# Changing an antibody against a CBM-cenC domain-containing protein

The target is a CBM-cenC domain-containing protein from Mesorhizobium sp.

Target sequence: MRAALRTVLFSRGFGPELITNGTFDTDLTGWTDSDTGTGESTWSAGAMRLVGVDASNRARRSQVKTLVSGRTYRITFDYVASSGAASIAVGTAVGSASMVSISGPLGIGFFVASQTSVTITAMTGSGGGDVTFDNITLKEQL

Starting antibody Fv, with heavy (HC) and light (LC) chains each numbered sequentially: VH: EVQLVQSGAEVKKPGESLKISCKGSGYTFTDYHIHWVRQAPGQRLEWMGSIYAGDGHTAYNQKFKDRFVFSLDTSVSTAYLQISSLKAEDTAVYYCARARRGAFLYWGQGTTVTVSS VL: DIQMTQSPSSVSASVGDRVTITCSASQGDKNQLNWYQQKPGKAPKLLIYHASNLQSGVPSRFSGSGSGTDFTLTISSLQPEDFATYYCQYFTESSSTFGGGTKLEIK

Folding the sequences together gives this model.
Amino acid sequence: MRAALRTVLFSRGFGPELITNGTFDTDLTGWTDSDTGTGESTWSAGAMRLVGVDASNRARRSQVKTLVSGRTYRITFDYVASSGAASIAVGTAVGSASMVSISGPLGIGFFVASQTSVTITAMTGSGGGDVTFDNITLKEQL
Amino acid sequence: EVQLVQSGAEVKKPGESLKISCKGSGYTFTDYHIHWVRQAPGQRLEWMGSIYAGDGHTAYNQKFKDRFVFSLDTSVSTAYLQISSLKAEDTAVYYCARARRGAFLYWGQGTTVTVSS
Amino acid sequence: DIQMTQSPSSVSASVGDRVTITCSASQGDKNQLNWYQQKPGKAPKLLIYHASNLQSGVPSRFSGSGSGTDFTLTISSLQPEDFATYYCQYFTESSSTFGGGTKLEIK
Repeated sequence: MRAALRTVLFSRGFGPELITNGTFDTDLTGWTDSDTGTGESTWSAGAMRLVGVDASNRARRSQVKTLVSGRTYRITFDYVASSGAASIAVGTAVGSASMVSISGPLGIGFFVASQTSVTITAMTGSGGGDVTFDNITLKEQL
Repeated sequence: EVQLVQSGAEVKKPGESLKISCKGSGYTFTDYHIHWVRQAPGQRLEWMGSIYAGDGHTAYNQKFKDRFVFSLDTSVSTAYLQISSLKAEDTAVYYCARARRGAFLYWGQGTTVTVSS
Repeated sequence: DIQMTQSPSSVSASVGDRVTITCSASQGDKNQLNWYQQKPGKAPKLLIYHASNLQSGVPSRFSGSGSGTDFTLTISSLQPEDFATYYCQYFTESSSTFGGGTKLEIK
């Protein structure tokens, strides 16, 4: 146990990719359209483009993953904002950030899964935005 | 380095079937789509459709949805194109490709199919 | 469906010449167009992506321009190895349409 812990601290790795279709090279399949009001989530030039106006008019795309409660996971993504902002929210339902909210432009965040069923939502902020996401990853930290 | 290696040339008669393979290496096969592109002799490239290696979902160009079937064996990082009830007009080179941001960056070497009586 | 018109269908040129090839899409307002080179018996090779971005490893004599529906591939100083057929490709989500091709012959 202690030798294994020391090895992990110096050679810490990650598990396999858990996101379905996170490169967007062909389409948005696997990402459920959960737009509200006039929000628009589309595939654009090999990326996910989210255009939202306000809190009632959000662009949102989500997928549900089966994770292991109590384990730590990392999300990474590429982020370009023409205007406003968007985030990756991780929680118990679409739009929930109960486990983490990762605002652009940092493009990296960690969370501990609080339950087995976990919803990953890319969505525009309450002030709106025109934001492109690409290369979304989710991996277990080993 | 990313490579797509296709099965060898086929000579067939009308009414027969064939299955072309495309083996991906140098990347995580299940993270990407495989696209199929046809080129008949002296003709333009034609996009036939795609399959996502992660879950098997497909999109077909309407022209190719009847006799053309995409499939996978992810245990050997391989995509397949199956053509049934071959016709002379199926004579072509068939390519597999992997896209990056909507552009076909990686191509197989092509499989030449000749259908003649 | 988006139709692609590529012209000319063929061109003869000498080493050192400037060559221009065009593609027009029947509709569209985005830079979702790519250019490929194909030599006889070989798979296509990506030259330009998203209208104007030079793919890594492609010589700088190749350039792309245009937006919306009208796009141009330019070879600034033709070399002997540029003898090939050139294709444009317009793409949308889960769909692609290729132009008819331009055969470039070296005089």

All structures and binding effects here come from computation, not experiment.

## HC p.Ala99Met

With HC p.Ala99Met, predicted affinity falls sharply. The original alanine only grazes target Asp25 and Thr26, and the variant has no reliable pose. The longer methionine may be hard to accommodate in these surroundings.

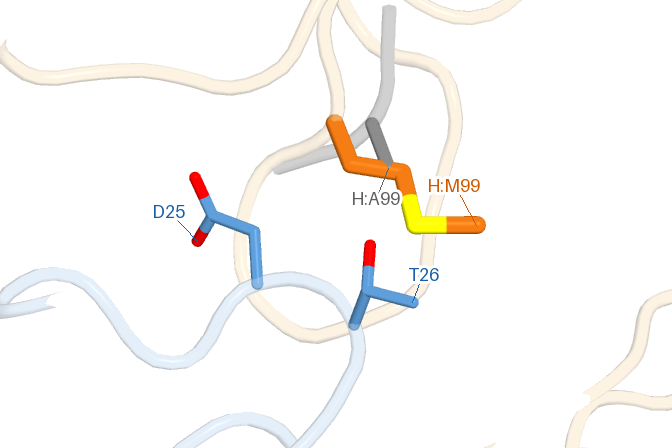
HC p.Ala99Met near target Asp25 and Thr26, with the old side chain gray, the new one orange and target residues blue. These views use one predicted model apiece and draw its polar contacts as dashes; the text follows the consensus of the predictions, so the two can differ.

## HC p.Asp31Leu and LC p.Asn31Asp

Together, HC p.Asp31Leu and LC p.Asn31Asp are predicted to impair binding severely. HC Asp31 brushes target Glu17 and Thr23, while LC Asn31 has no stable contact. The modelled complex becomes uncertain, which these sparse contacts do not explain.

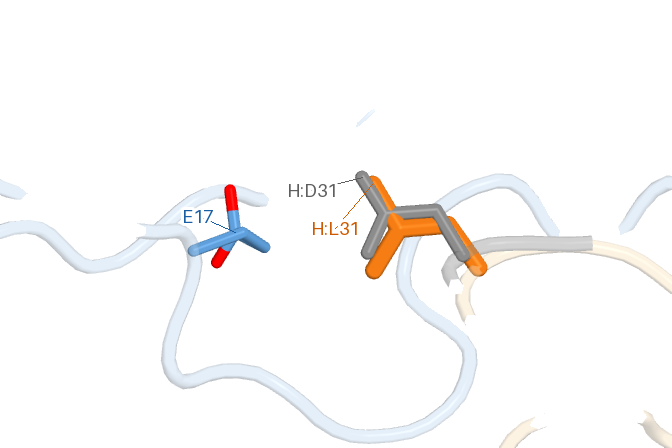
HC p.Asp31Leu beside target Glu17.

## HC p.His33Arg and LC p.Ser94Gln

The predicted effect of HC p.His33Arg with LC p.Ser94Gln is strongly negative. HC His33 rests against target Thr26, and LC Ser94 hydrogen-bonds to the Thr26 backbone and to Asp27. No dependable pose emerges; either longer side chain could disturb this loop.

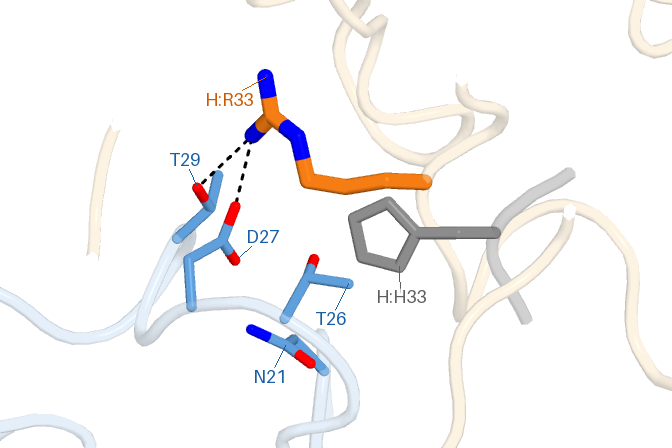
HC p.His33Arg with target Asn21, Thr26, Asp27 and Thr29.

## HC p.Asp31Phe and HC p.Gly102Glu

Combining HC p.Asp31Phe and HC p.Gly102Glu is predicted to be highly deleterious. HC Asp31 contributes little contact, but HC Gly102 bonds backbone to backbone with target Asp25. Glutamate would bring bulk and a like charge near that aspartate, though the uncertain pose leaves either change suspect.

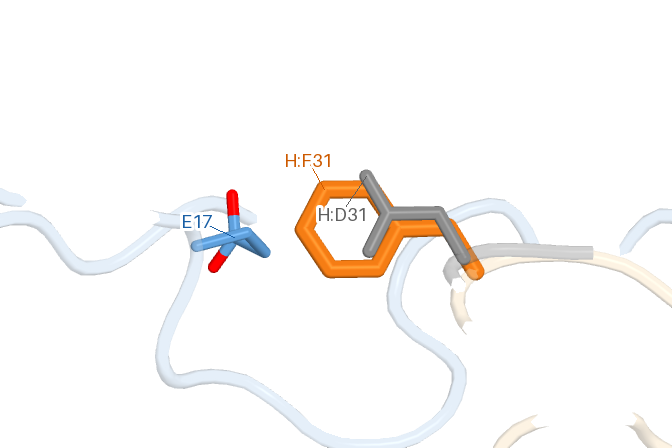
HC p.Asp31Phe near target Glu17, overlaid on the earlier pose.

## LC p.Ser94Gln

On its own, LC p.Ser94Gln is predicted to impair binding. Serine's hydrogen bonds to target Thr26 and Asp27 disappear, and glutamine finds no lasting replacement. A short polar side chain seems to fit better.

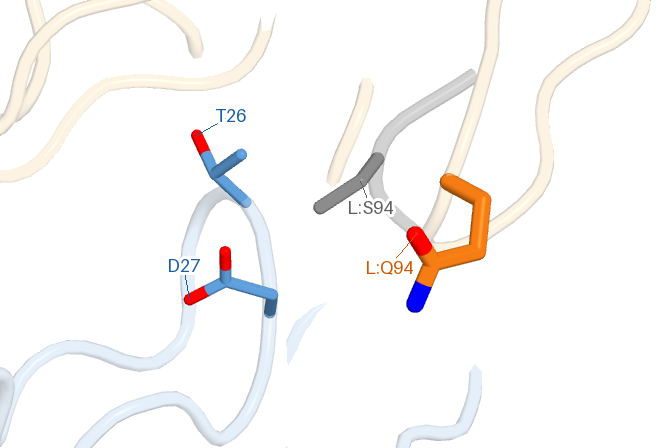
LC p.Ser94Gln beside target Thr26 and Asp27.

## HC p.His57Asn and LC p.His50Ile

Predicted affinity falls steeply with HC p.His57Asn and LC p.His50Ile. The HC histidine lies against target Thr29 and the LC histidine against target Ala45. With both rings gone, the antibody cannot be placed reliably, and the cause could be either change.

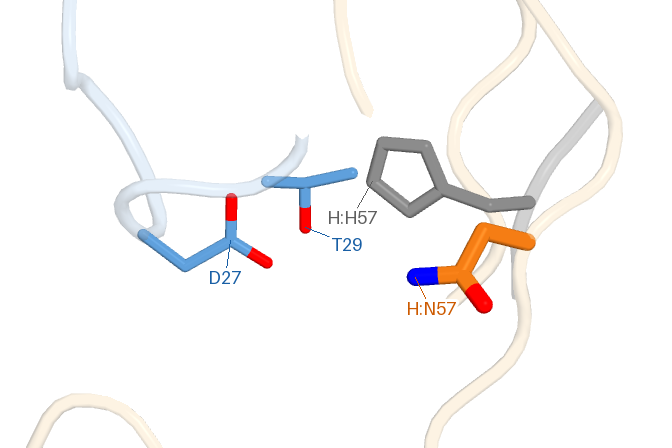
HC p.His57Asn near target Asp27 and Thr29.

## HC p.Ser50Gly and HC p.Tyr52Trp

HC p.Ser50Gly plus HC p.Tyr52Trp has a large negative predicted effect. The serine just reaches target Thr26, while the tyrosine leans on target Asn21 and hydrogen-bonds to its backbone. Tryptophan is larger and lacks the hydroxyl, and glycine adds flexibility; either might explain the unsettled pose.

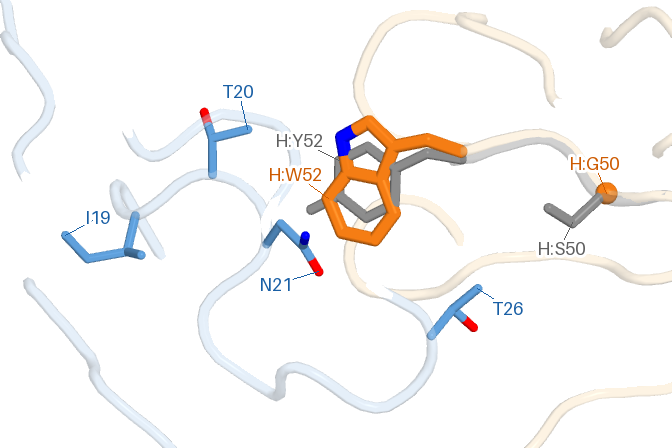
HC p.Tyr52Trp and p.Ser50Gly overlaid on the earlier pose, with target Ile19, Thr20, Asn21 and Thr26.

## HC p.Arg101Val

HC p.Arg101Val is predicted to be strongly deleterious. Arginine forms a salt bridge with target Asp134, and its backbone hydrogen-bonds to target Asp25. The valine variant has no convincing pose, perhaps because a short, neutral side chain suits this acidic patch poorly.

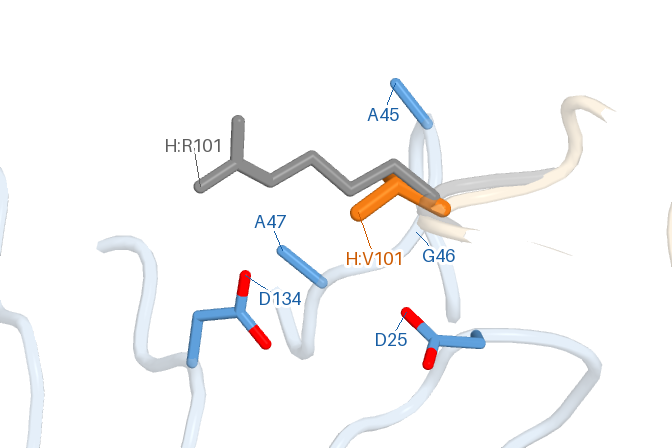
HC p.Arg101Val overlaid on the earlier pose, near target Asp25, Ala45 and Asp134.

## HC p.Arg100Tyr and LC p.Asn53Thr

With HC p.Arg100Tyr and LC p.Asn53Thr, predicted affinity rises. Tyrosine gives up arginine's salt bridge and only skims target Asp25, while LC position 53 makes no persistent contact before or after.

Elsewhere, HC Ala99 settles against target Asp25, LC Phe91 trades target Ala45 for Thr26, and LC His50 takes over a hydrogen bond to the Ala45 backbone as LC Gln32 leaves that residue. This rearrangement may explain the gain, though neither change can be credited separately. Both carry forward.

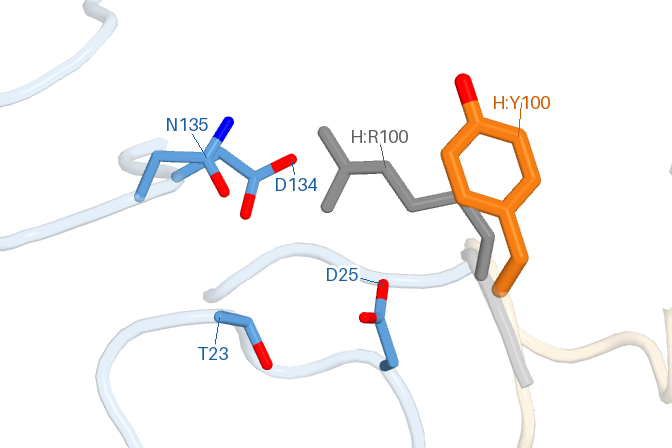
HC p.Arg100Tyr with target Thr23, Asp25, Asp134 and Asn135.

## HC p.His33Leu

Against the new best design so far, HC p.His33Leu is predicted to impair binding greatly. Here histidine both touches target Thr26 and hydrogen-bonds to target Asp27. Leucine's side chain cannot make that bond, which may be why no reliable pose is found.

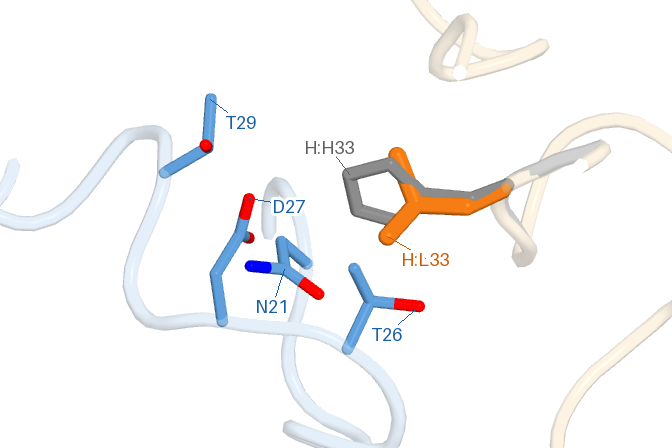
HC p.His33Leu overlaid on the earlier pose, among target Asn21, Thr26, Asp27 and Thr29.

## HC p.Asp31Leu

HC p.Asp31Leu alone is predicted to be beneficial. Where aspartate only grazed target Glu17 and Thr23, leucine packs against Glu17, plausibly easing charge repulsion too. Its earlier setback came with a second change and a different background. Leucine joins the best design so far.

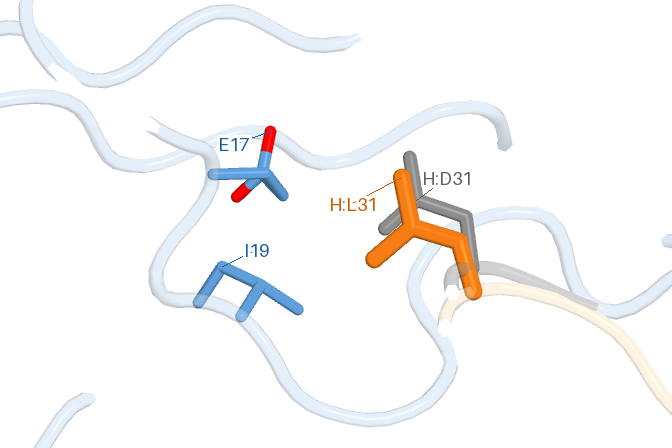
HC p.Asp31Leu beside target Glu17 and Ile19.

## HC p.His35Thr and LC p.Glu93Asp

The pair HC p.His35Thr and LC p.Glu93Asp makes predicted affinity fall markedly. HC His35 touches and hydrogen-bonds to target Thr26. LC Glu93 lies along target Asp27 and Trp43 and bonds to the Leu28 backbone. Both replacements are shorter and may not reach these partners, but the pose is too uncertain to tell.

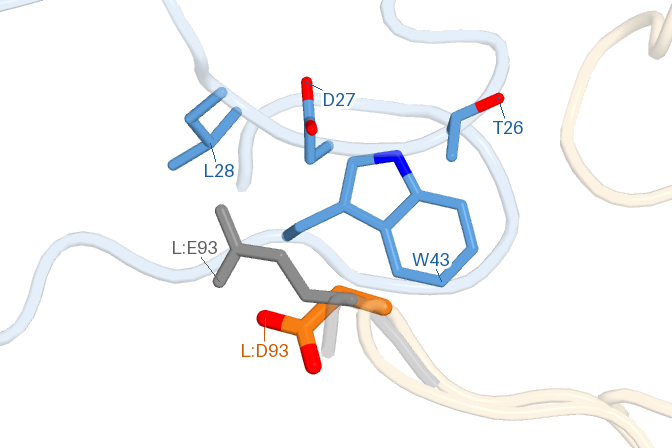
LC p.Glu93Asp with target Thr26, Asp27, Leu28 and Trp43.

## HC p.Ala99Met and LC p.Phe91Lys

HC p.Ala99Met with LC p.Phe91Lys is predicted to improve binding. Methionine keeps alanine's contact with target Asp25 and extends to Thr26. Lysine preserves phenylalanine's packing against target Thr26 and Trp43 and adds a hydrogen bond to the Thr26 backbone, as its long, amine-tipped chain allows.

Methionine fared poorly alone in the starting design, so its fit probably depends on the lysine or the intervening changes. Both changes are kept.

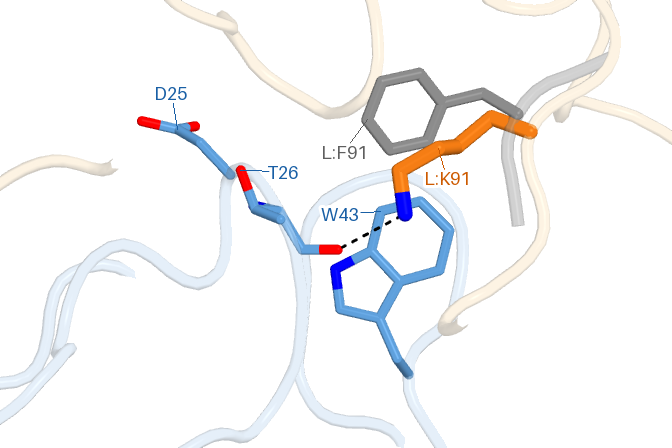
LC p.Phe91Lys near target Asp25, Thr26 and Trp43.

## HC p.Gly102Tyr

The predicted effect of HC p.Gly102Tyr is strongly negative. Tyrosine reaches target Trp43 and Ala45, but glycine's backbone bond to target Asp25 is lost. LC Gln32 regains its bond to the Ala45 backbone, while LC His50 stops packing against Ala45 and HC Tyr32 leaves target Thr23. The close backbone approach apparently leaves little room for a large side chain.

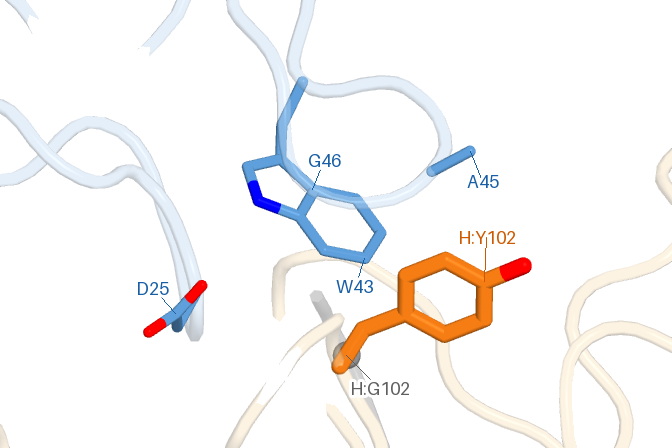
HC p.Gly102Tyr with target Asp25, Trp43, Ala45 and Gly46.

## HC p.His57Thr

HC p.His57Thr is predicted to be roughly neutral. Threonine sits against target Thr29 as histidine did, and HC Tyr52 now touches Thr29 too. A ring seems unnecessary here, but the best design so far keeps histidine.

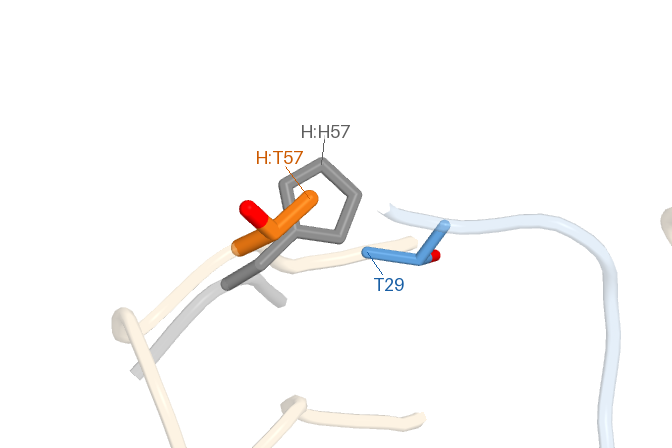
HC p.His57Thr beside target Thr29.

## HC p.His33Leu and LC p.Gln32Tyr

Predicted affinity falls a long way with HC p.His33Leu and LC p.Gln32Tyr. Leucine still touches target Thr26 but loses the hydrogen bond to Asp27, and tyrosine meets target Ala45 where glutamine met Trp43. HC Tyr52 also lets go of target Asn21, and HC His57 of target Thr29. The leucine was already unfavorable alone, so the tyrosine's effect is unclear.

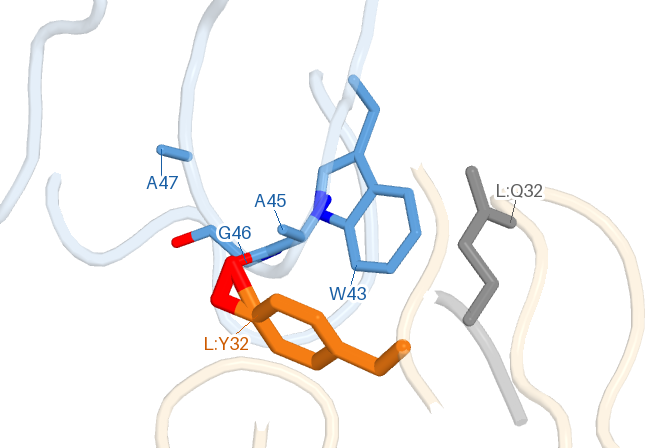
LC p.Gln32Tyr near target Trp43, Ala45, Gly46 and Ala47.

## HC p.Arg101Asn

HC p.Arg101Asn is predicted to impair binding substantially. Both residues make the backbone hydrogen bond to target Asp25, and the earlier salt bridge is already absent, so the contacts do not explain the drop. As with valine, losing positive charge near an acidic surface may matter.

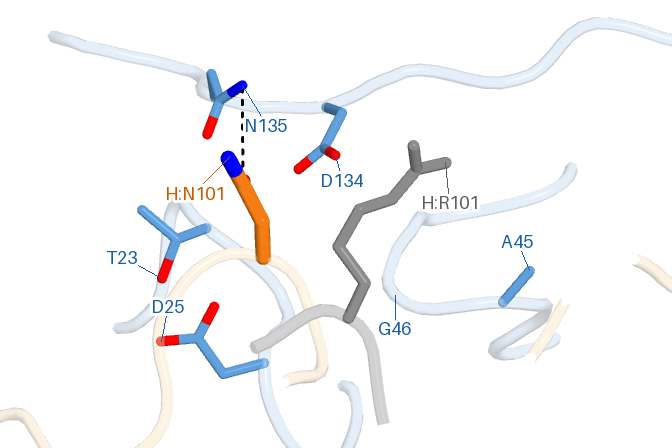
HC p.Arg101Asn with target Asp25, Ala45, Asp134 and Asn135.

## The final design

The best design overall carries HC p.Asp31Leu, p.Ala99Met and p.Arg100Tyr, with LC p.Asn53Thr and p.Phe91Lys. Its predicted affinity is far above the starting design's, and its interface is modelled with confidence.

Final sequences: VH: EVQLVQSGAEVKKPGESLKISCKGSGYTFTLYHIHWVRQAPGQRLEWMGSIYAGDGHTAYNQKFKDRFVFSLDTSVSTAYLQISSLKAEDTAVYYCARMYRGAFLYWGQGTTVTVSS VL: DIQMTQSPSSVSASVGDRVTITCSASQGDKNQLNWYQQKPGKAPKLLIYHASTLQSGVPSRFSGSGSGTDFTLTISSLQPEDFATYYCQYKTESSSTFGGGTKLEIK

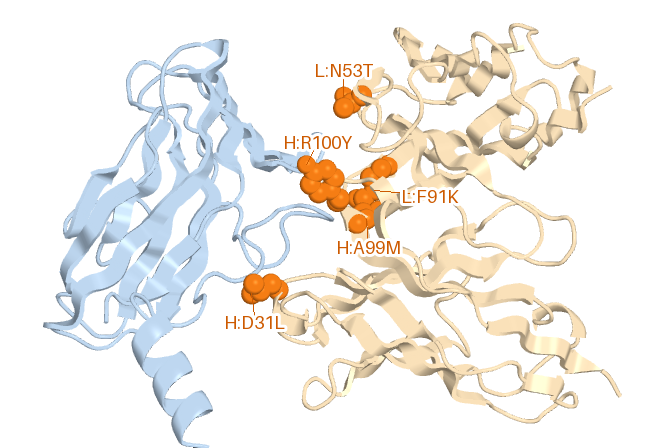
The final complex, with the target pale blue, the antibody pale orange and the changed side chains as orange spheres.

## What this target wants

The predictions favor a close, polar fit around target Asp25, Thr26 and Asp27. That means hydrogen-bonding histidines at HC 33 and 35, positively charged arginine at HC 101, and glycine at HC 102 for the backbone approach. Long, flexible HC Met99 and LC Lys91 are favored as a pair in the later background.

Around this center, the model retains HC Tyr52 at target Asn21, LC Glu93 at target Leu28 and Trp43, and LC His50 at target Ala45, though none was changed alone. It prefers nonpolar leucine to aspartate at HC 31, beside target Glu17, and accepts histidine or threonine at HC 57.

The predictions argue against leucine at HC 33, short neutral residues at HC 101, bulk at HC 102, and glutamine in place of LC Ser94.